Nanobody designs against an HTH merR-type domain-containing protein

Target, an HTH merR-type domain-containing protein: MTKQQFLTNAGVEVQTLEFWIEQQWLIPEQTATDMNFSDTDVARAHLIRDLKGDLGVNDEGIDVILHLVDQLHGLRRAFEQLQDDLQRPPSR

Starting nanobody binder, numbered sequentially rather than by an antibody scheme: EVQLVESGGGLVQPGRSLTLSCAASGFTVSRLLMGWYRQAPGKQRELVAAITDLGTIYADSVKGRFTISRDNAKNSIYLQMNSLRPEDTALYYCAAARYGSSRDYWGQGTQVTVSS

Predicted complex (target, then binder):
């Protein structure tokens, strides 16, 4: 989705989005002329908004949470790959 | 733009050592799980090793021989491969996954060939 569609769907102002990209809280796909966002970028933006607005988490706390969520996601992916590797018949 | 660039592959004799490097750009390596994967010709890609802030993971086939490490100042990860065997012959990939990305990030790979 486009930047404008993302701002609308996530309910985020452009200056807020620029700050989040600078902090690496979002890393949208970037071409020479365009910036593309996914539905999972929208879900991540909603998480950041909920933490900040509903729970009152400061910027330092949001950074820690996103760091841990990314590590947890990576661990889940690695574990799935290891399970797939172990369940395949040995190659002869 | 996110990029992962592997280097350090080559042809080596069994029992020798190699060190692979992966330089990352577009993100900070310490924020994500970083991993090494390998794919031999005609086989599926398999996990070799992964590193996080909380620890490391190794495939059983490489435990005790391979060591993954991270250098945050160089935004890079490494794979030290000792006691190399012919079955370690593969294309080795650096990879990372981020929550909220539509796909994992992958390098183009570096070839390791272990042969007499």
């Amino acid at each position: 989705m486009t930047k404008q569609q993302f701002l609308t769907n996530a309910g985020v102002e452009v200056q807020t989005l620029e700050f989040w990209i600078e902090q690496q809280w979002l890393i949208p796909e970037q071409t020479a002329t365009d910036m593309n966002f996914s539905d999972t970028d929208v879900a991540r933006a909603h998480l950041i908004r909920d933490l900040k607005g509903d729970l009152g988490v400061n910027d330092e706390g949001i950074d820690v949470i996103l760091h841990l969520v990314d590590q947890l996601h990576g661990l889940r992916r690695a574990f799935e790959q290891l399970q797939d590797d172990l369940q395949r018949p040995p190659s002869r | 733009e996110v990029q992962l660039v592997e280097s350090g592959g080559g042809l080596v004799q069994p029992g020798r050592s190699l060190t692979l490097s992966c330089a990352a750009s577009g993100f900070t390596v310490s924020r994500l799980l970083m991993g090494w994967y390998r794919q031999a010709p005609g086989k599926q890609r398999e996990l070799v090793a992964a590193i996080t802030d909380l620890g490391t993971i190794y495939a059983d086939s490489v435990k005790g021989r391979f060591t993954i490490s991270r250098d945050n100042a160089k935004n890079s990860i490494y794979l030290q491969m000792n006691s190399l065997r012919p079955e370690d012959t593969a294309l080795y990939y650096c990879a990372a996954a981020r929550y909220g990305s539509s796909r994992d990030y992958w390098g183009q790979g570096t070839q390791v060939t272990v042969s007499s």

All structures and binding effects reported here were computed predictions, not measurements.

1. The first design carried L32Y/I57L/Y99G. Relative to the starting binder, its predicted affinity was raised. In CDR2, I57 had only grazed target L75, whereas L57 lay against target L75, A78, F79 and L82, a nonpolar helical patch well suited to leucine. The other edits gave up contacts: Y32 in CDR1 lost a backbone hydrogen bond to target Q71, and G99 in CDR3 lost those to target R44 and D70, along with the tyrosine's packing against V69 and H73. Better coverage of the nonpolar patch may have outweighed these losses, although no edit was tested alone. This design became the running best.

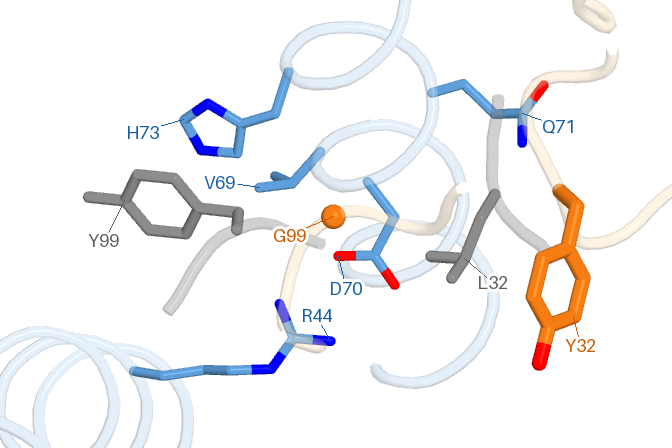
Binder edits Y99G and L32Y near target R44, V69, D70, Q71 and H73, with old side chains gray, new ones orange and target residues blue. These views use one predicted model apiece and draw its polar contacts as dashes; the text goes by what most predictions agree on, which may be fewer bonds.

2. With D53L/G55F in CDR2, the binder was predicted to rank below the running best. Binder L53 kept a backbone hydrogen bond to target Q71, but its nonpolar side chain could not reproduce the aspartate's hydrogen bond to target H67. Binder F55, like the glycine before it, only brushed target L75. A polar contact was apparently surrendered for bulk that found little use, and the edits were dropped.

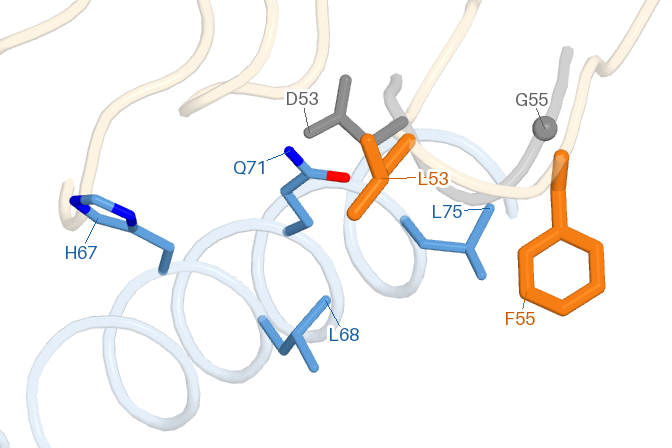
Binder edits D53L and G55F beside target H67, L68, Q71 and L75.

3. With A59I/G100A in place, the target was predicted to be engaged less well than by the running best. Binder A59 in CDR2 had been in marginal contact with target L82, as had G100 in CDR3 with target I27, R44 and D70. The variant could not be placed reliably on the target, so its contacts offered no explanation. Neither edit was kept.

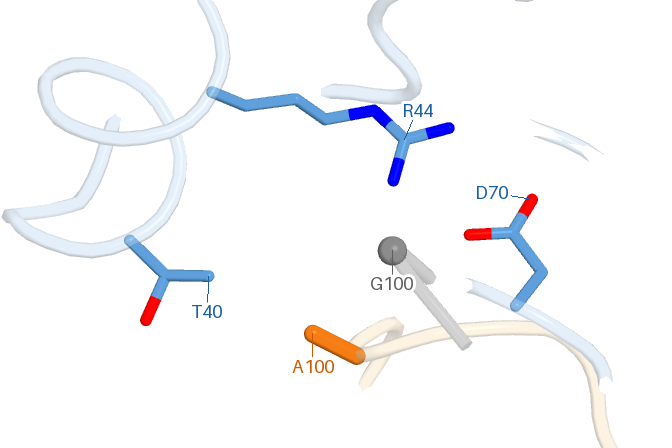
Binder edit G100A, with the variant laid onto the earlier design's pose, near target T40, R44 and D70.

4. Against the target, the L57V/A59Y/D104W variant was predicted to perform far worse than the running best. Its binding geometry was uncertain, leaving only the old contacts to reason from. The edits shortened binder L57, which had covered target L75, A78, F79 and L82, enlarged A59 beside target L82, and removed the charge through which D104 in CDR3 had paired with target R77. Any of these could have contributed, and all were discarded.

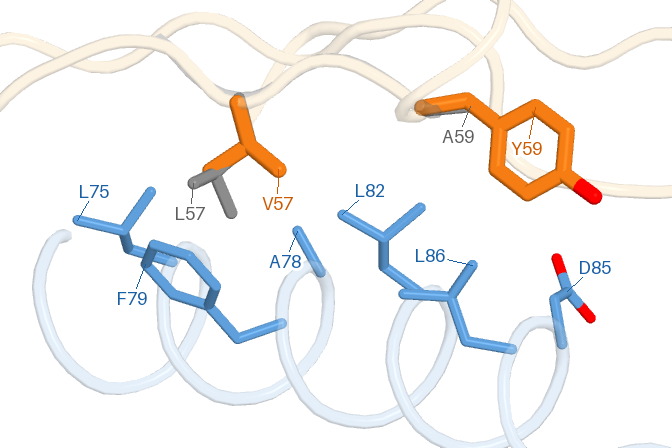
Binder edits L57V and A59Y with target L75, A78, F79, L82, D85 and L86.

5. The next design introduced A97D/G100Y in CDR3. Relative to the running best, its computed affinity was raised. Binder A97 had scarcely reached target R77, but the acidic D97 formed a salt bridge with it. Where glycine had made only glancing contacts, Y100 rested against target R44 and D70 and hydrogen-bonded to target D41 and the backbone of I27. Binder G99 also gained a backbone hydrogen bond to target R77, while framework Y37 lost its hold on target Q81. Both edits plausibly helped, and both entered the running best.

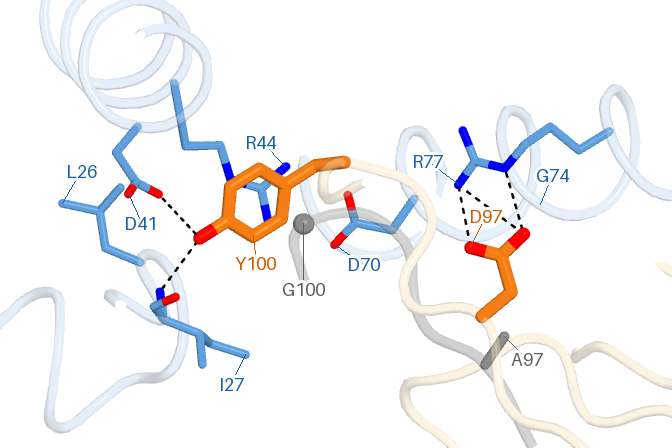
Binder edits G100Y and A97D among target I27, D41, R44, D70 and R77.

6. With D97I/G99Y, the binder ranked far below the running best in the predictions. Binder I97 still lay against target R77 but could not pair with its charge. Y99 settled against target V69, D70 and H73, without the glycine's backbone hydrogen bond to R77. Nearby, binder R98 lost a salt bridge to target D70, and Y100 lost its hydrogen bond to target D41. The added packing seemed a poor exchange for this polar network, and the edits were not retained.

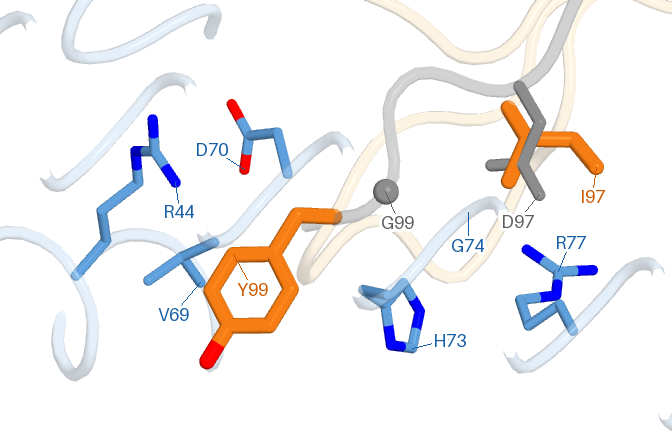
Binder edits G99Y and D97I near target V69, D70, H73 and R77.

7. With D97N/Y100H in place, modelled engagement of the target was worse than for the running best. The neutral N97 lost the salt bridge to target R77, although binder D104 formed one instead. H100 kept the contact with target R44 and the hydrogen bond to the I27 backbone, but bonded to target D70 in place of D41. The charge at binder position 97, the longer reach of tyrosine at 100, or both may therefore have mattered. The running best stood.

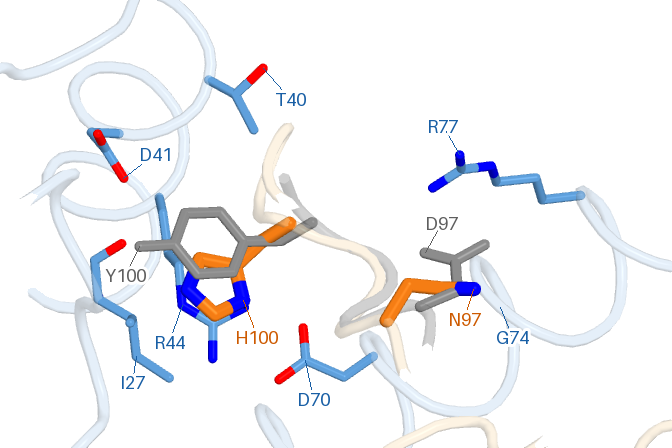
Binder edits Y100H and D97N with target I27, D41, R44, D70 and R77.

8. Against the target, the S30Q/Y100H variant was expected to perform worse than the running best. In CDR1, Q30 gained a backbone hydrogen bond to target Q71, which serine had only skimmed. H100 stayed against target R44 and bonded through its backbone to D70, but lacked the tyrosine's hydrogen bonds to target I27 and D41. Binder R31 also switched its salt bridge from target D63 to D70. A second decline with histidine pointed toward tyrosine at position 100 without isolating it. Both edits were set aside.

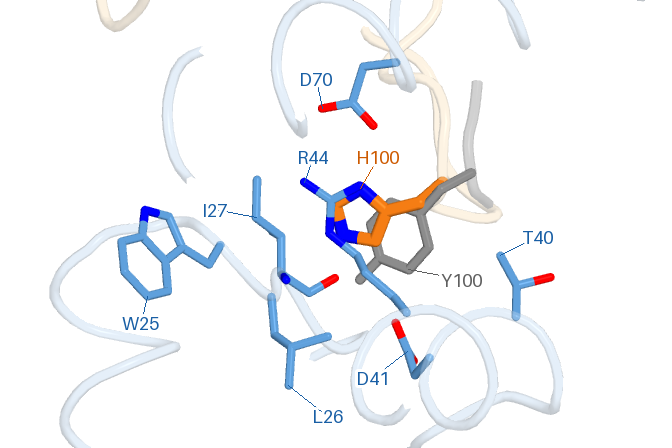
Binder edit Y100H near target I27, T40, D41, R44 and D70.

9. Another design combined Y58F/R98Y/G99Y. Relative to the running best, its predicted affinity was sharply lowered. Binder position 58 in CDR2 remained at the fringe of target L82. Y98 kept the arginine's contact with target I27 but lost its salt bridge to D70 and its hydrogen bond to the Q24 backbone. Y99 lay against target L26, I27 and R44 and bonded to D41, while binder Y100 lost its bonds to target I27 and D41. The adjacent tyrosines may have competed for one site. None of the edits was carried forward.

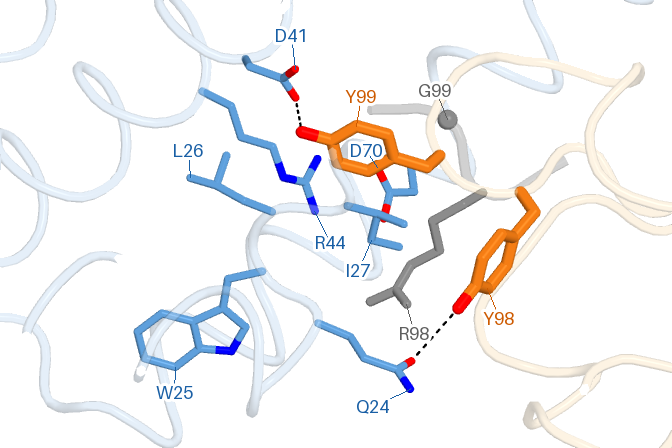
Binder edits G99Y and R98Y, with the old binder laid onto the new pose, near target Q24, L26, I27, D41, R44 and D70.

10. With D53S/G99E/Y100T, the binder was predicted to fall far below the running best. S53 hydrogen-bonded to target Q71 but no longer to H67. E99 lost the backbone hydrogen bond to target R77 and brought a negative charge near the acidic target D70. The short T100 made only slight contact with target T40 and R77, replacing none of the tyrosine's interactions, and binder R98 lost its salt bridge to target D70. Losses in both loops probably contributed, and the design was dropped.

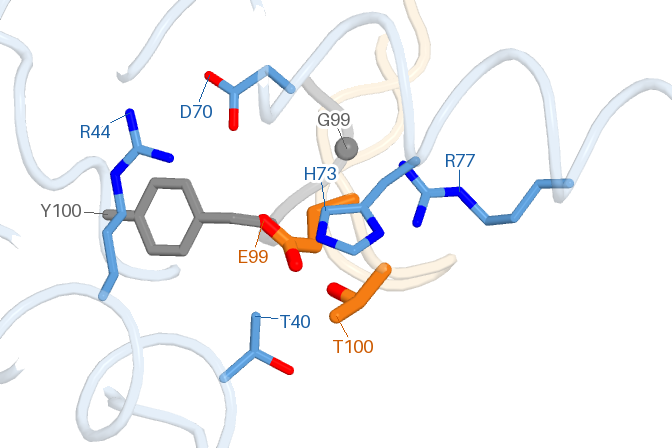
Binder edits Y100T and G99E, with the old binder laid onto the new pose, near target T40, R44, D70, H73 and R77.

11. With Y58R/R103K in place, the target was predicted to be engaged about as well as by the running best. Binder R58, like the tyrosine, hardly reached target L82. In CDR3, K103 made no lasting contact, whereas arginine had hydrogen-bonded to the backbone of target I27. That bond appeared dispensable, but the running best was left unchanged.

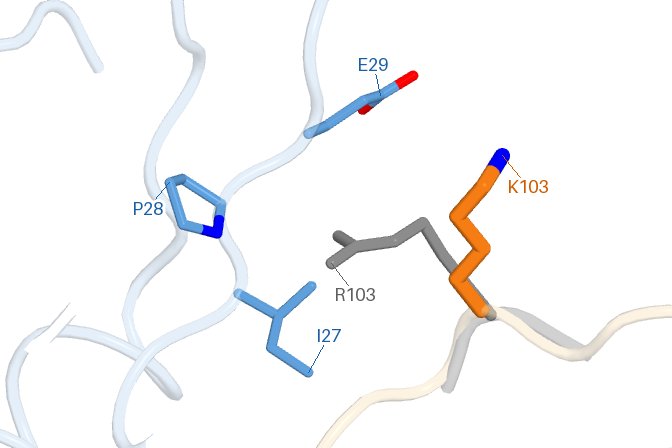
Binder edit R103K beside target I27, P28 and E29.

12. Against the target, the V29I/T52N variant performed better than the running best in the predictions. In CDR2, T52 had rested against target L75, whereas N52 lay against target Q71 and hydrogen-bonded to its backbone, a role that suits an amide. Binder S30 and D53 also gained contacts with target Q71, and L33 with target A78. Position 29 in CDR1 had no stable target contact before or after, though an indirect effect could not be excluded. Both edits joined the running best.

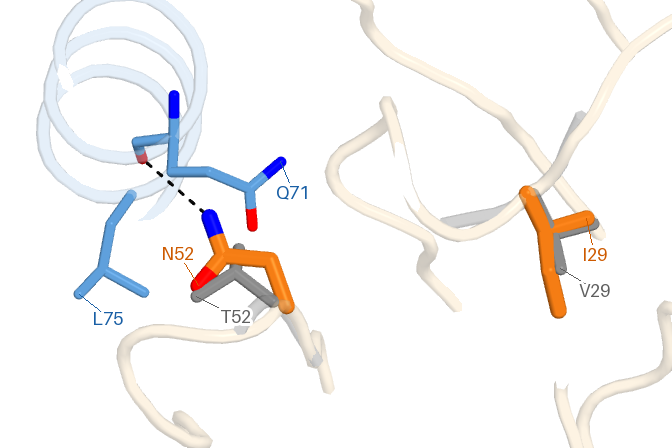
Binder edits T52N and V29I with target Q71 and L75.

13. The following design carried S30R/R103N. Relative to the running best, its computed affinity was neither appreciably raised nor lowered. Binder R30 kept the backbone hydrogen bond to target Q71 and added packing against H67, while N103 gave up the arginine's contacts with target I27 and E29. The effects may have cancelled, or both may have been small. Neither edit was adopted.

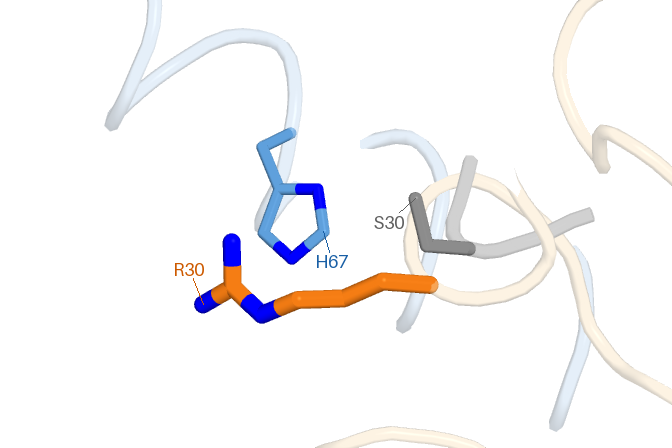
Binder edit S30R beside target H67.

14. With S101T/S102P/D104I in CDR3, the binder was predicted to rank above the running best. T101 retained the serine's backbone hydrogen bond to target R77 and, larger by a methyl group, also leaned against target I27. P102 came into light contact with target R77, and position 104 had no persistent contact before or after. Binder R103 gained a salt bridge to target E29, and R31 a hydrogen bond to target H67. Extra packing or a loop stiffened by proline might have been responsible. All three edits were carried forward.

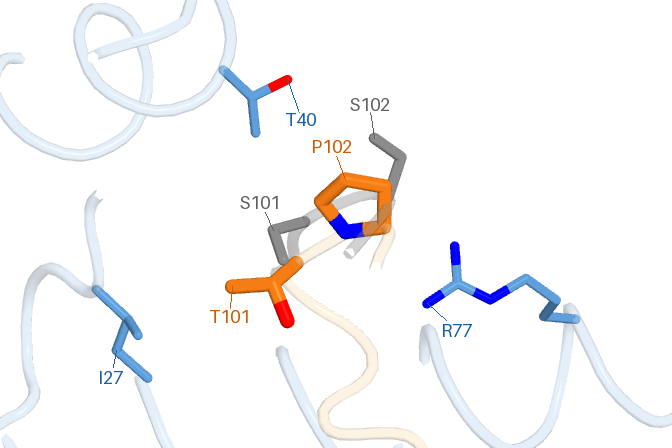
Binder edits S101T and S102P near target I27, T40 and R77.

15. With R31K/N52Q/Y100P in place, modelled engagement was far worse than for the running best. In CDR1, K31 preserved the positive charge but lost the arginine's salt bridge to target D63 and its hydrogen bonds to H67 and Q71. The longer Q52 still touched target Q71 without bonding to its backbone. P100 contacted target T40, H73 and R77 but lost the tyrosine's bonds to I27 and D41. Each edit removed polar contacts, so no single cause could be assigned, and all were rejected.

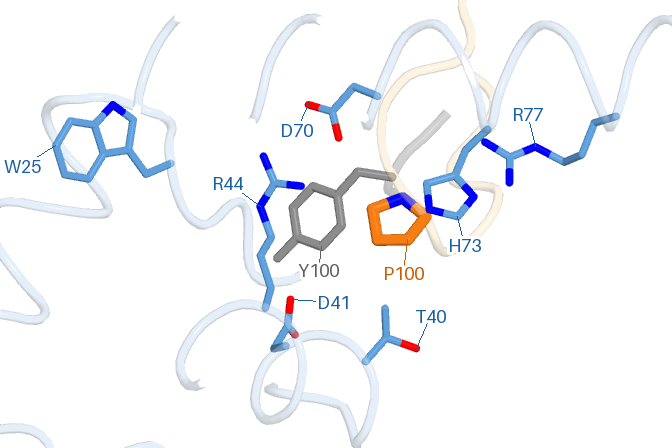
Binder edit Y100P among target T40, D41, R44, H73 and R77.

16. Against the target, the Y32A/L54I variant was predicted to perform far worse than the running best. The direct contacts did not explain this: A32 grazed target Q71 as tyrosine had, and I54 in CDR2 kept the leucine's contacts with target Q71 and L72 while adding L75. However, binder R31 lost hydrogen bonds to target H67 and Q71, and R98 lost its bond to target Q24. One or both of the replaced residues may have helped position the loops. The running best was retained.

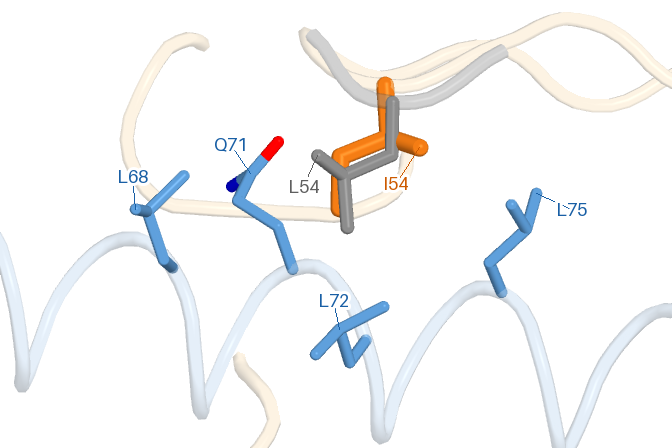
Binder edit L54I beside target L68, Q71, L72 and L75.

17. A further design paired N52M/G99Q. Relative to the running best, its predicted affinity was greatly lowered. Binder M52 lay against target Q71 and L75 but lacked the asparagine's hydrogen bond, and binder S30 and R31 lost their backbone bonds to target Q71. Q99 pressed against target D70 and H73, keeping the backbone hydrogen bond to R77 but not that to H73. Added packing again seemed unable to replace polar contacts, and the edits were discarded.

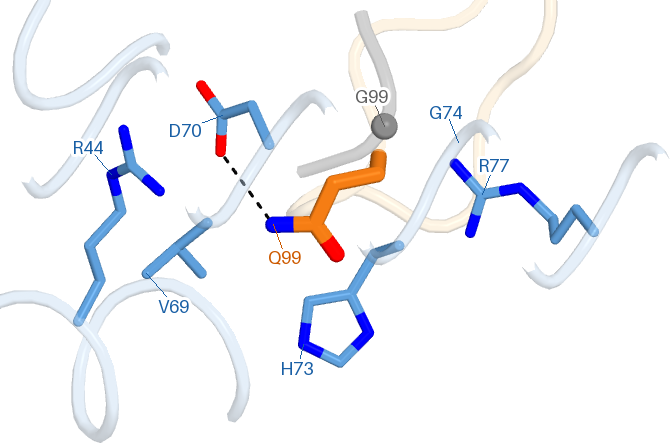
Binder edit G99Q near target V69, D70, H73, G74 and R77.

The best design overall was design 14, which carried V29I/L32Y/T52N/I57L/A97D/Y99G/G100Y/S101T/S102P/D104I. It was predicted to bind far better than the starting nanobody, and its interface was modelled with confidence.

Its sequence: EVQLVESGGGLVQPGRSLTLSCAASGFTISRYLMGWYRQAPGKQRELVAAINDLGTLYADSVKGRFTISRDNAKNSIYLQMNSLRPEDTALYYCAADRGYTPRIYWGQGTQVTVSS

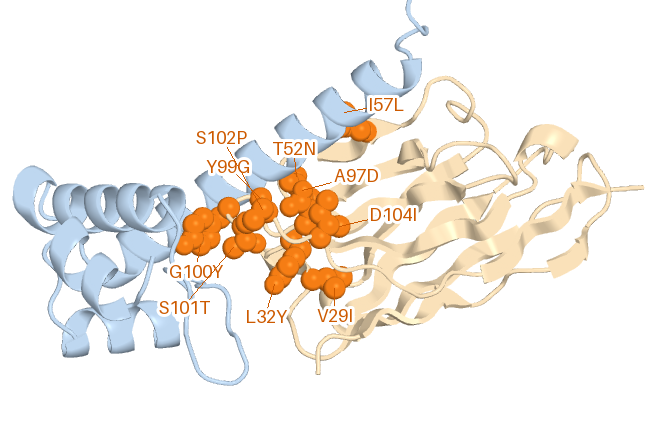
The whole final complex, with the target pale blue, the binder pale orange and the side chains that differ from the start as orange spheres.

Because edits always came in groups, the preferences at individual positions remained inferences. Over the nonpolar stretch of target helix formed by L75, A78, F79 and L82, the predictions favored aliphatic cover, with leucine at binder position 57 alongside L33 and framework L47. Around target D63, H67 and Q71, they favored closely matched polar side chains: arginine at binder position 31, asparagine at 52 and aspartate at 53, with Y32 and L54 retained beside them.

In CDR3, the predictions favored aspartate at 97 to pair with target R77, arginine at 98 to pair with target D70, and glycine at 99, which bonded through its backbone. Tyrosine at 100 supplied both a broad ring and the reach to hydrogen-bond with target I27 and D41, and was best followed by T101 and P102, introduced together with I104. Binder positions 30, 58 and 103 appeared more tolerant of change.

The predictions disfavored designs that put a large side chain at binder position 99, replaced Y100 with a smaller residue, or traded the polar contacts at 52, 53, 97 and 98 for hydrophobic bulk. Even conservative edits such as R31K, N52Q, L54I and L57V occurred in designs predicted to bind far worse, so chemical similarity alone gave little assurance at this interface.